# A minibinder for a BON domain-containing protein from Nakamurella

Target sequence: MREIVKRADDRLADTVLAALKAEPSLAGDQTFVTVDGGAATLYGRVHSEAEADLAERVALATPGIVAVAQAMFVSRRVRGTDSDIARTAAQGLLRATDVPEGISATVRHHVLTLTGVVDSQFQRAAACRAVRDIEEAQIIVNAITVRSERALSVRQAV

Starting binder: SKVRLNLAPLFDIFDDIDPDNYDDDELEKKLRLAEKKIKKSLKKKGMSPKSVEKVGKFGKKSIKEAFLFYLNGFDEEKFKKAIN

The two are predicted to dock like this:
């Protein structure tokens, strides 16, 4: 009876999901569950491997679950200091292929400010994209300037 | 007793896929590679050939669902449409 098995799987998925949602450590994470024949897939986005391990343990502890595939993305978040956010931003800028050297990231009160001089609006936008996913940065201020013909001409005259 | 698959380490197989512009054929090639790696790991743990095939197919389905969720920007509604 495929309909009875499907209803049991849906109930199991709901049970596992409810248990995940009840975990304080997983608050603010995206956690989703599908079940097929008692085999659970856990997917979504968490912020640490410990959170992924907890989710797996919750699913394994659920009666009726016979298999668990842990397939969550771990998206590390910067812990709440401005210095940690700035460090994460600097690493993101270094990894981005379209971002030139010489871009600084500073953070005060969770406001991330990008500064530097670039050669094009494309590079300026790329720097912002490189740091856009930092959740703890409440506001991103793109203070990068694009080198102008007027400013370049003054520098050459010196 | 219970079967446990940690598929998160396999996401590196998909690192060069552009979430905004991906080729379904290239994704399928990477899913087949992921399944091969899962089956190899299960064989090393001493799992029977029948169980390796069954669990390997489960793992391939699972990593596909997880990666489609990622490809849809972690948007539950877009993801549900993509898998239907």
């Amino acid at each position: 009876m495929r309909e009875i098995v499907k209803r049991a799987d849906d109930r199991l998925a709901d049970t596992v999901l409810a248990a995940l949602k009840a975990e304080p450590s997983l608050a603010g994470d995206q956690t989703f569950v599908t079940v097929d024949g008692g085999a659970a897939t856990l997917y979504g986005r968490v912020h640490s491997e410990a959170e992924a391990d907890l989710a797996e343990r919750v699913a394994l502890a659920t009666p009726g679950i016979v298999a668990v595939a842990q397939a969550m993305f771990v998206s590390r978040r910067v812990r709440g200091t401005d210095s940690d956010i700035a460090r994460t931003a600097a690493q993101g800028l270094l990894r981005a292929t379209d971002v030139p050297e010489g871009i600084s990231a500073t953070v005060r009160h969770h406001v991330l400010t990008l500064t530097g001089v670039v050669d094009s609006q494309f590079q300026r936008a790329a720097a912002c994209r490189a740091v856009r996913d930092i959740e703890e940065a409440q506001i991103i201020v793109n203070a990068i300037t694009v080198r102008s013909e007027r400013a370049l001409s003054v520098r050459q005259a010196v | 007793s219970k079967v446990r698959l940690n598929l998160a380490p396999l996401f590196d197989i998909f690192d060069d896929i552009d979430p905004d512009n991906y080729d379904d054929d290239e994704l399928e090639k990477k899913l087949r590679l992921a399944e091969k790696k899962i089956k190899k790991s299960l064989k090393k743990k001493g799992m029977s050939p029948k169980s390796v095939e069954k669990v390997g197919k489960f793992g391939k389905k699972s990593i596909k669902e997880a990666f489609l969720f990622y490809l849809n920007g972690f948007d539950e509604e877009k993801f549900k449409k993509a898998i239907n």

The site is a β-sheet of the target, a BON domain-containing protein from an unclassified Nakamurella. The binder's short strand pairs with the sheet's edge, from target V66 to Q70, beside a helix bearing E56 and L60. The binder's helices lie across the sheet's face, over target F32, T34, T41 and Y43, and reach the loop at A71 to F73.

Every structure and binding effect here is computed, and however plausible, none is measured. Each mutant is made from the running best and compared with it. Substitutions always name binder residues.

## The edge strand and its surroundings

Problem: A8, in the binder's first helix, only grazes target Q70 and M72. Briefly, A8Q and predicted binding?

Solution: It improves, and A8Q is carried forward. Q8 packs against Q70 and hydrogen-bonds to it and to the M72 backbone. The longer side chain probably brings an amide within reach of polar groups that alanine cannot use.

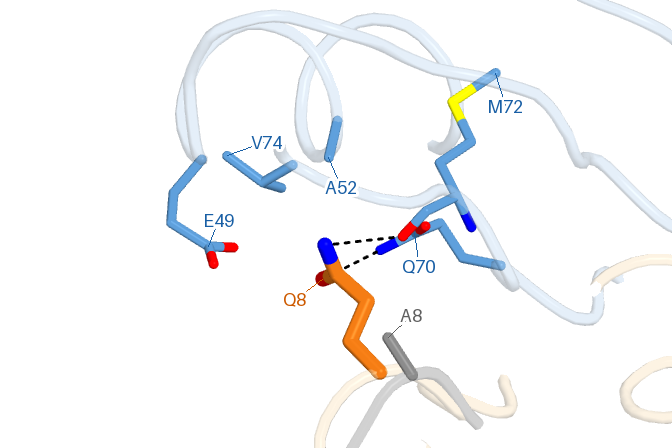
A8Q near target E49, Q70 and M72, with the old side chain gray, the new one orange and target residues blue. The close-ups each come from a single predicted structure, whose polar contacts are dashed; the description keeps to bonds found in a majority of the models.

Problem: Strand residue N6 brushes target Q70. In the third helix, F58 covers A39, A40, V68 and A69, and A66 meets A71, while loop residue F74 contacts Q30, R45 and F73. Do N6H, F58M, A66S and F74Q improve predicted binding?

Solution: No, they make it worse. The pose shifts, with H6 hydrogen-bonding to E56 and S66 meeting Y43. M58 touches only A39 and A67, and Q74 makes glancing contacts. Lost aromatic packing may outweigh the polar gain.

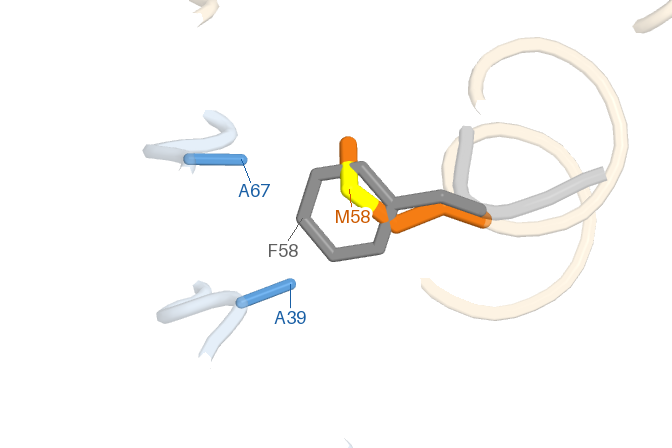
F58M beside target A39 and A67, with the old binder laid onto the new pose.

Problem: F11, in the first helix, rests on target A71, M72 and F73. What does F11Y do to the modelled strength of the complex?

Solution: Nothing notable, so F11 stays. Tyrosine keeps the F73 contact and hydrogen-bonds to the A71 backbone but packs less widely, perhaps an even trade.

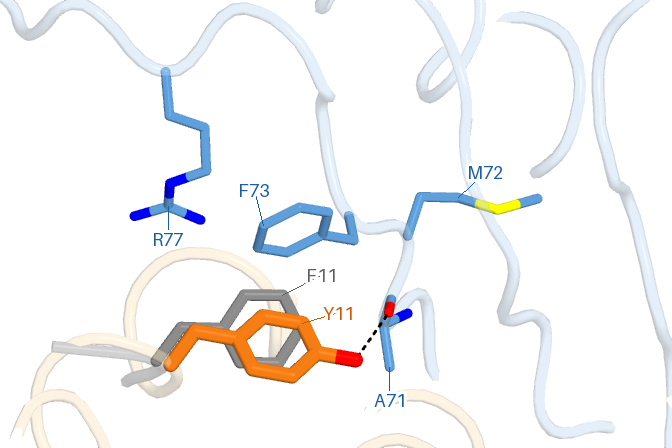
F11Y among target A71, M72, F73 and R77.

Problem: Strand residue R4 forms a salt bridge with target E56 and lies against L60, while Q8 bonds to Q70 and M72. How do R4E and Q8E affect predicted binding?

Solution: They impair it severely. E4 puts a negative charge beside E56, and E8 loses the hydrogen bonds. Repulsion is a likely cause, as is replacing an amide with a carboxylate that cannot donate hydrogen bonds.

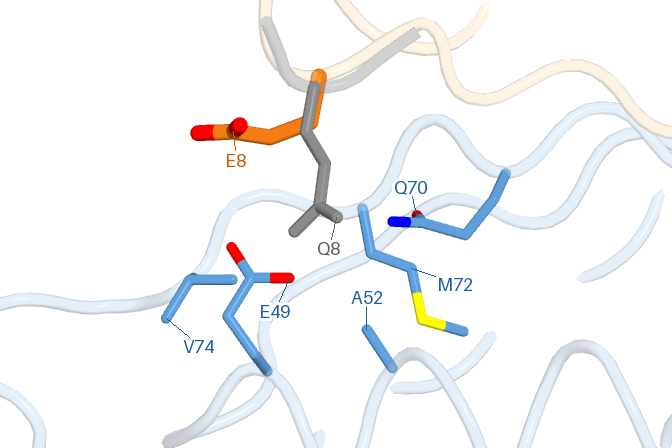
Q8E near target E49, Q70 and M72.

Problem: R4 pairs with target E56, and Y70, in the third helix, leans on F73. Do R4K and Y70F improve computed binding?

Solution: No, they are roughly neutral and are not kept. In a shifted pose, K4 retains L60 without the salt bridge, and F70 touches F73 and I139. The bridge appears dispensable here, unless the new packing compensates.

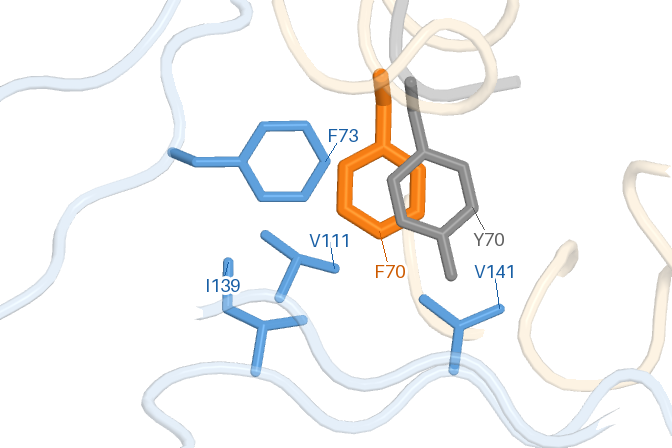
Y70F near target F73, V111, I139 and V141, with the old binder laid onto the new pose.

Problem: V3 and L5 pair backbones with target V66, V68 and Q70, and their side chains cover A67 and A69. N6 skims Q70, and loop residue D18 has no lasting contact. What do V3W, L5H, N6T and D18E do to the modelled complex?

Solution: They weaken it greatly. The pose moves, and although E18 finds a salt bridge with R124, strand pairing thins, the alanine packing disappears and Q8 loses its bonds. Bulky or polar rings may fit poorly over those alanines.

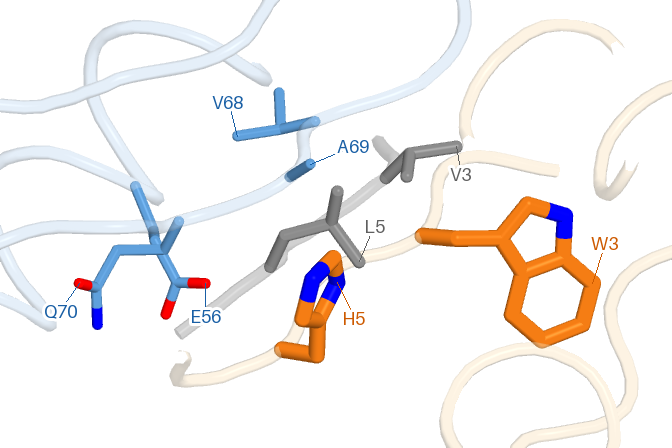
V3W and L5H near target E56, V68, A69 and Q70, with the old binder laid onto the new pose.

## The sheet face and the ends of the strand

Problem: L5 covers target A69, F11 meets the A71 loop, and third-helix F69 spans Q30, F32, Y43 and G44. K80, in the last helix, has no regular partner. Briefly, L5Q, F11Y, F69R and K80A and predicted binding?

Solution: It falls sharply, and no reliable pose emerges. F11Y is tolerated alone, so suspicion falls on the others, especially the polar replacements at packed positions 5 and 69.

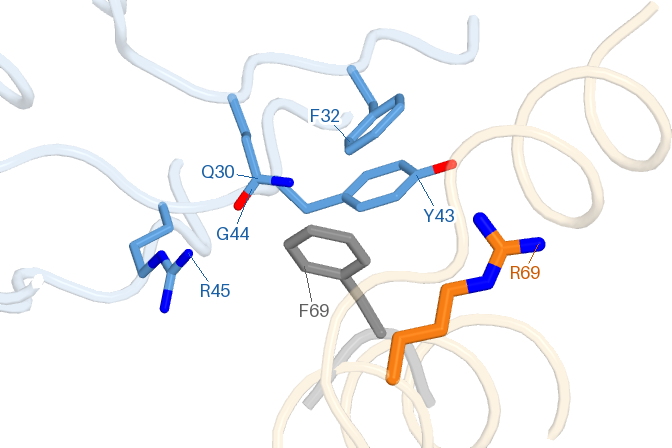
F69R near target Q30, F32, Y43, G44 and R45, with the mutant laid onto the earlier pose.

Problem: K61, in the third helix, forms a salt bridge with target D36. Does K61F improve predicted binding?

Solution: No, it makes binding worse. The ring finds no consistent contact, so the binder apparently gives up a useful charge pair for nothing.

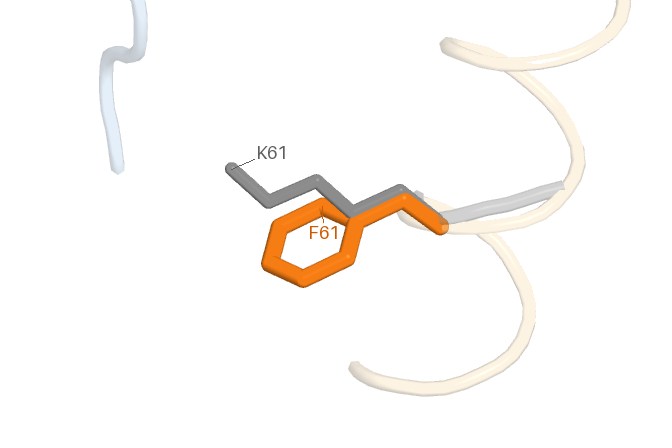
K61F, with the old binder laid onto the new pose and no target residue near enough to draw.

Problem: F79, in the last helix, packs against target Y43. What does F79I do to the computed strength of the complex?

Solution: Little, and it is not adopted. Isoleucine still reaches Y43, suggesting that this contact needs no aromatic ring.

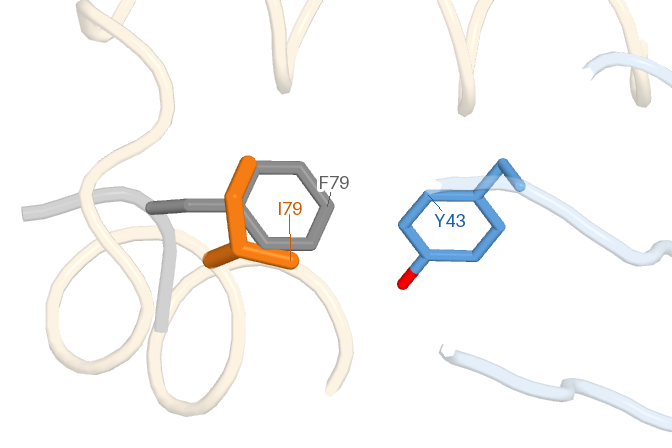
F79I beside target Y43.

Problem: L7, just past the strand, pairs its backbone with target Q70 and rests on A71. How does L7T affect predicted binding?

Solution: It impairs it. T7 keeps the pairing and adds a hydrogen bond to the Q70 backbone, yet loses A71. Nonpolar coverage seems worth more here than the extra bond.

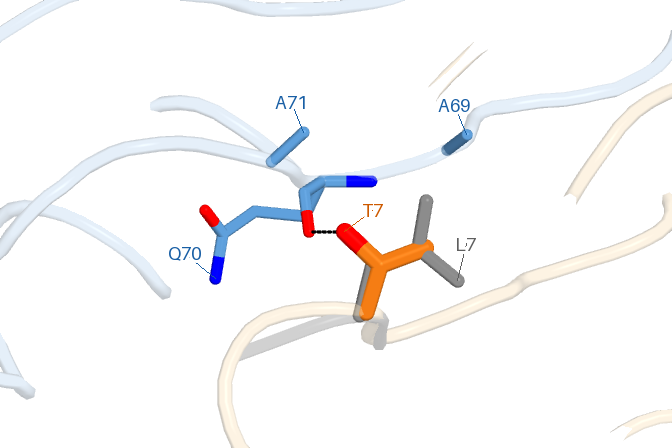
L7T beside target A69, Q70 and A71.

Problem: K2, just before the strand, bonds to the backbones of target L60, T62 and I65 and packs against L60, I65 and V66. L7 covers A71, while D20 and I83 make no stable contact. Do K2R, L7F, D20N and I83A improve modelled binding?

Solution: No, they make it far worse, leaving no trustworthy pose. Larger side chains at both ends of the strand could disturb its seating, but the cause cannot be isolated.

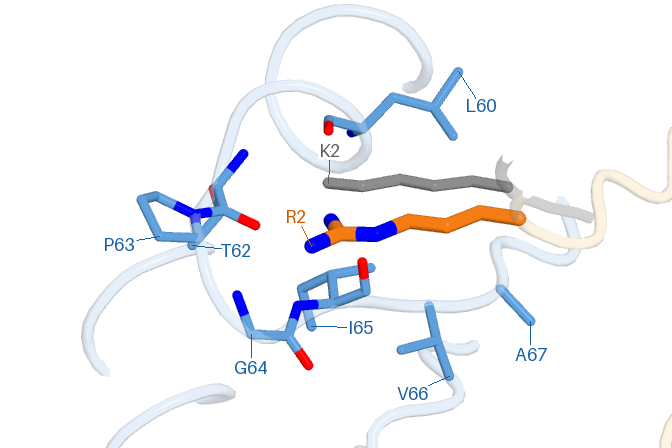
K2R near target L60, T62, I65 and V66, with the mutant laid onto the earlier pose.

## The helices over F32 and Y43

Problem: In the third helix, A66 touches target A71, and F69 spreads over Q30, F32, Y43 and G44. What do A66G and F69S do to the predicted complex?

Solution: They strengthen it, and both join the running best. G66 makes only faint contacts and S69 keeps Y43, but their neighbors gain: binder E65 packs against Y43, F74 against G44 and F79 against F32. Smaller side chains may let the helices settle more snugly, though the credit belongs to the pair.

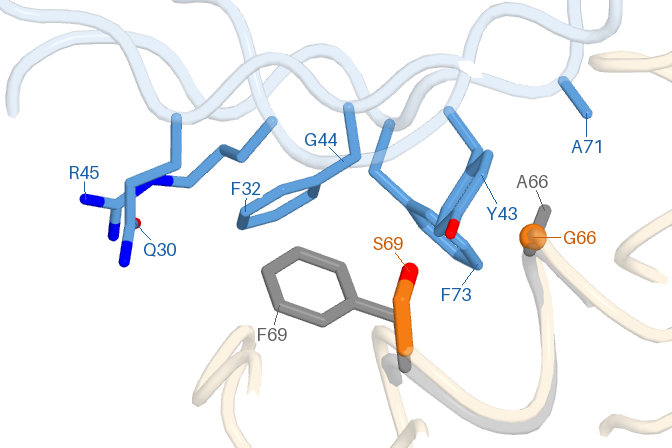
F69S and A66G near target F32, Y43, G44, A71 and F73.

Problem: V3 covers target A67, and F11 touches A71 and F73. Third-helix E65 hydrogen-bonds to T34 and T41, and F79 meets F32 and Y43. Briefly, V3I, F11Q, E65Y and F79V and predicted binding?

Solution: It improves, and all four are carried forward. I3 preserves the strand contacts, Q11 bonds to the M72 backbone, Y65 lies on T34 and Y43, and V79 retains F32. Binder Q8 trades its M72 bond for one to E49, and S69 gains F32 and a bond to the G44 backbone, while F74 loses its bond to Q30. Tyrosine may suit the sheet face and glutamine the exposed backbone, but neither is tested alone.

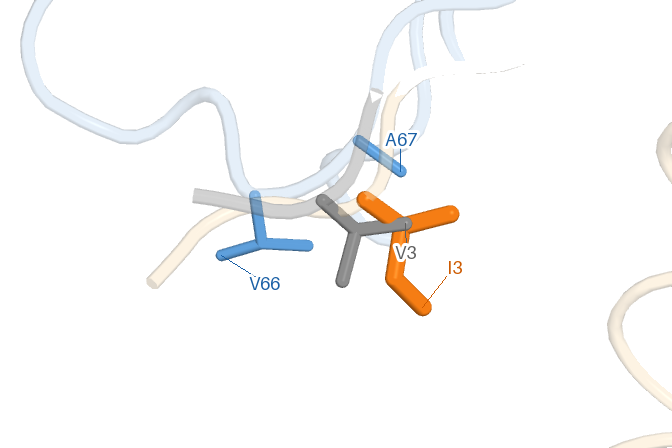
V3I beside target V66 and A67.

## The strand and the packing beside it

Problem: K2 bonds to the target backbone at L60 and I65, and I3 pairs with V66 and V68. G66 sits lightly by Y43, A71 and F73, and I83, in the last helix, now touches Y43. Do K2R, I3V, G66D and I83V improve computed binding?

Solution: No, they make it much worse. R2 keeps its bonds, but V3 loses the V66 pairing, V83 leaves Y43, and D66 presses against A71 and F73. Valine serves at position 3 in earlier designs, so a charge on a nonpolar patch is a likelier culprit.

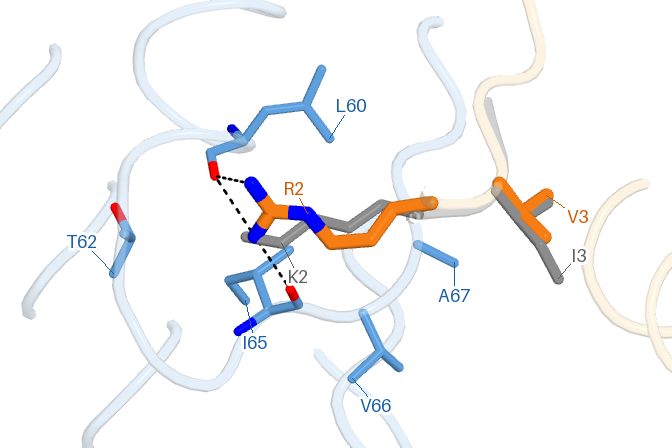
K2R and I3V near target L60, I65, V66 and A67.

Problem: K2 holds the target backbone at L60 and I65, and L7 contacts Q70 and A71. What do K2I and L7K do to the modelled complex?

Solution: They weaken it badly. The pose shifts, I2 packs against E56 and L60 without hydrogen bonds, K7 loses contact, and I3 lets go of V66 and A67. Exchanging charged and nonpolar character probably loosens both ends of the strand.

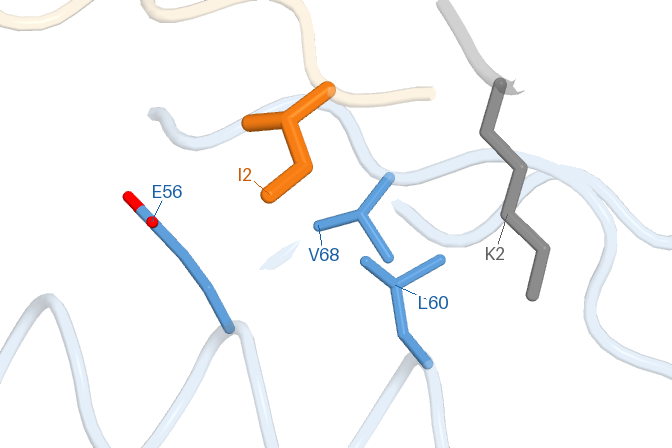
K2I near target E56, L60 and V68, with the old binder laid onto the new pose.

Problem: I3, L5 and L7 cover target A67, A69 and A71, and F74 touches Q30, G44, R45 and F73. How do I3M, L5A, L7M and F74L affect predicted binding?

Solution: They impair it heavily, although strand pairing and the alanine contacts survive. L74 loses F73, binder S69 and V79 leave F32, and Q8 leaves E49. Alanine at position 5 may also bury too little, but the contacts do not fully explain so large a drop.

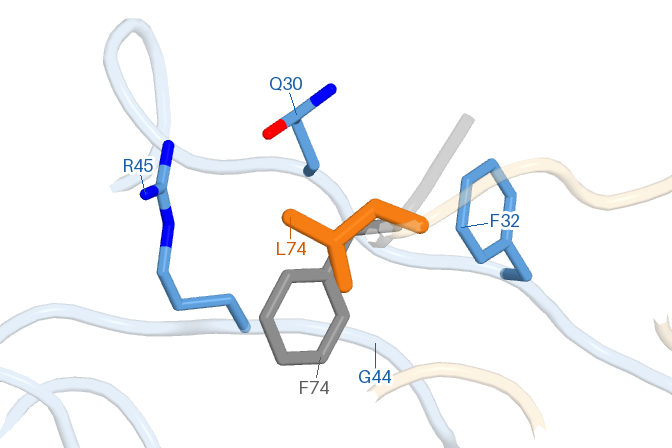
F74L near target Q30, F32, G44 and R45, with the old binder laid onto the new pose.

Problem: R4 pairs with target E56, L5 covers A69, Y70 touches F73, and D20 has no steady partner. Do R4I, L5K, D20S and Y70G improve predicted binding?

Solution: No, it becomes far worse, with no dependable pose. Lysine plausibly suits the nonpolar seat at A69 poorly, and glycine removes the ring beside F73, though neither effect is isolated.

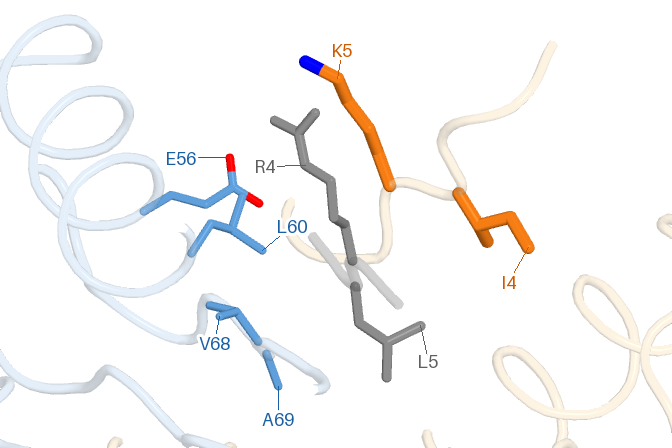
L5K and R4I near target E56, L60, V68 and A69, with the mutant laid onto the earlier pose.

Problem: R4 meets target E56, and Q8 bonds to E49 and Q70. F58 covers A39, A40 and A67 to A69, and third-helix S62 bonds to T41. What do R4K, Q8A, F58K and S62P do to the computed complex?

Solution: They weaken it drastically, and no pose is credible. Q8A undoes an earlier gain, K58 would put a charge on a nonpolar patch, and proline may distort the helix.

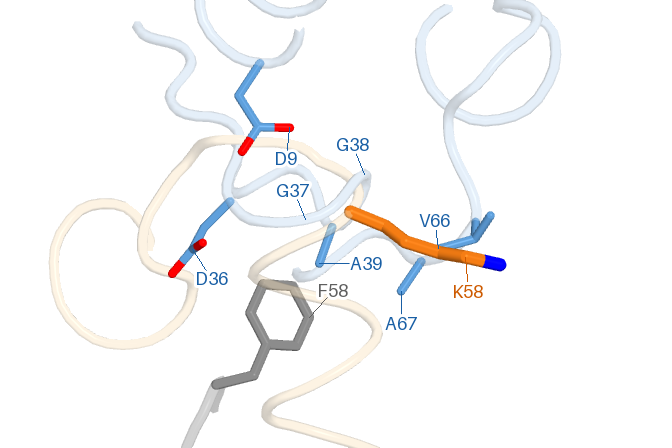
F58K near target D36, A39, V66 and A67, with the mutant laid onto the earlier pose.

## What the target wants

The best design carries V3I, A8Q, F11Q, E65Y, A66G, F69S and F79V. It is predicted to bind far better than the start, with a confidently modelled interface.

Final binder: SKIRLNLQPLQDIFDDIDPDNYDDDELEKKLRLAEKKIKKSLKKKGMSPKSVEKVGKFGKKSIKYGFLSYLNGFDEEKVKKAIN

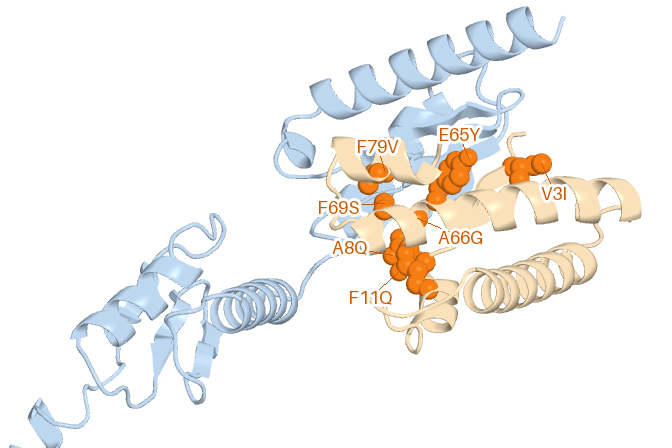
The final complex, with the target pale blue, the binder pale orange and side chains that differ from the start as orange spheres.

The predictions favor a strand paired with target V66 to Q70, with isoleucine or valine at binder position 3 and leucines at 5 and 7 covering the target's alanines. Around it, they favor K2 against the target backbone, a positive residue at 4 near E56, Q8 reaching Q70, and K61 paired with D36. Position 11 accepts a ring or glutamine.

Across the sheet face, the favored design keeps aromatic F58, Y70 and F74, with S62 on T41 and I83 on Y43. It combines small residues at 66 and 69 with Y65 and a modest nonpolar side chain at 79, preferences drawn mostly from grouped substitutions.

The predictions argue against polar residues at 5 and 7, acids at 4, 8 and 66, a charge at 58, proline at 62, and losing the lysine at 2 or 61. Only the warnings at 7 and 61 rest on single substitutions, so the others are less certain.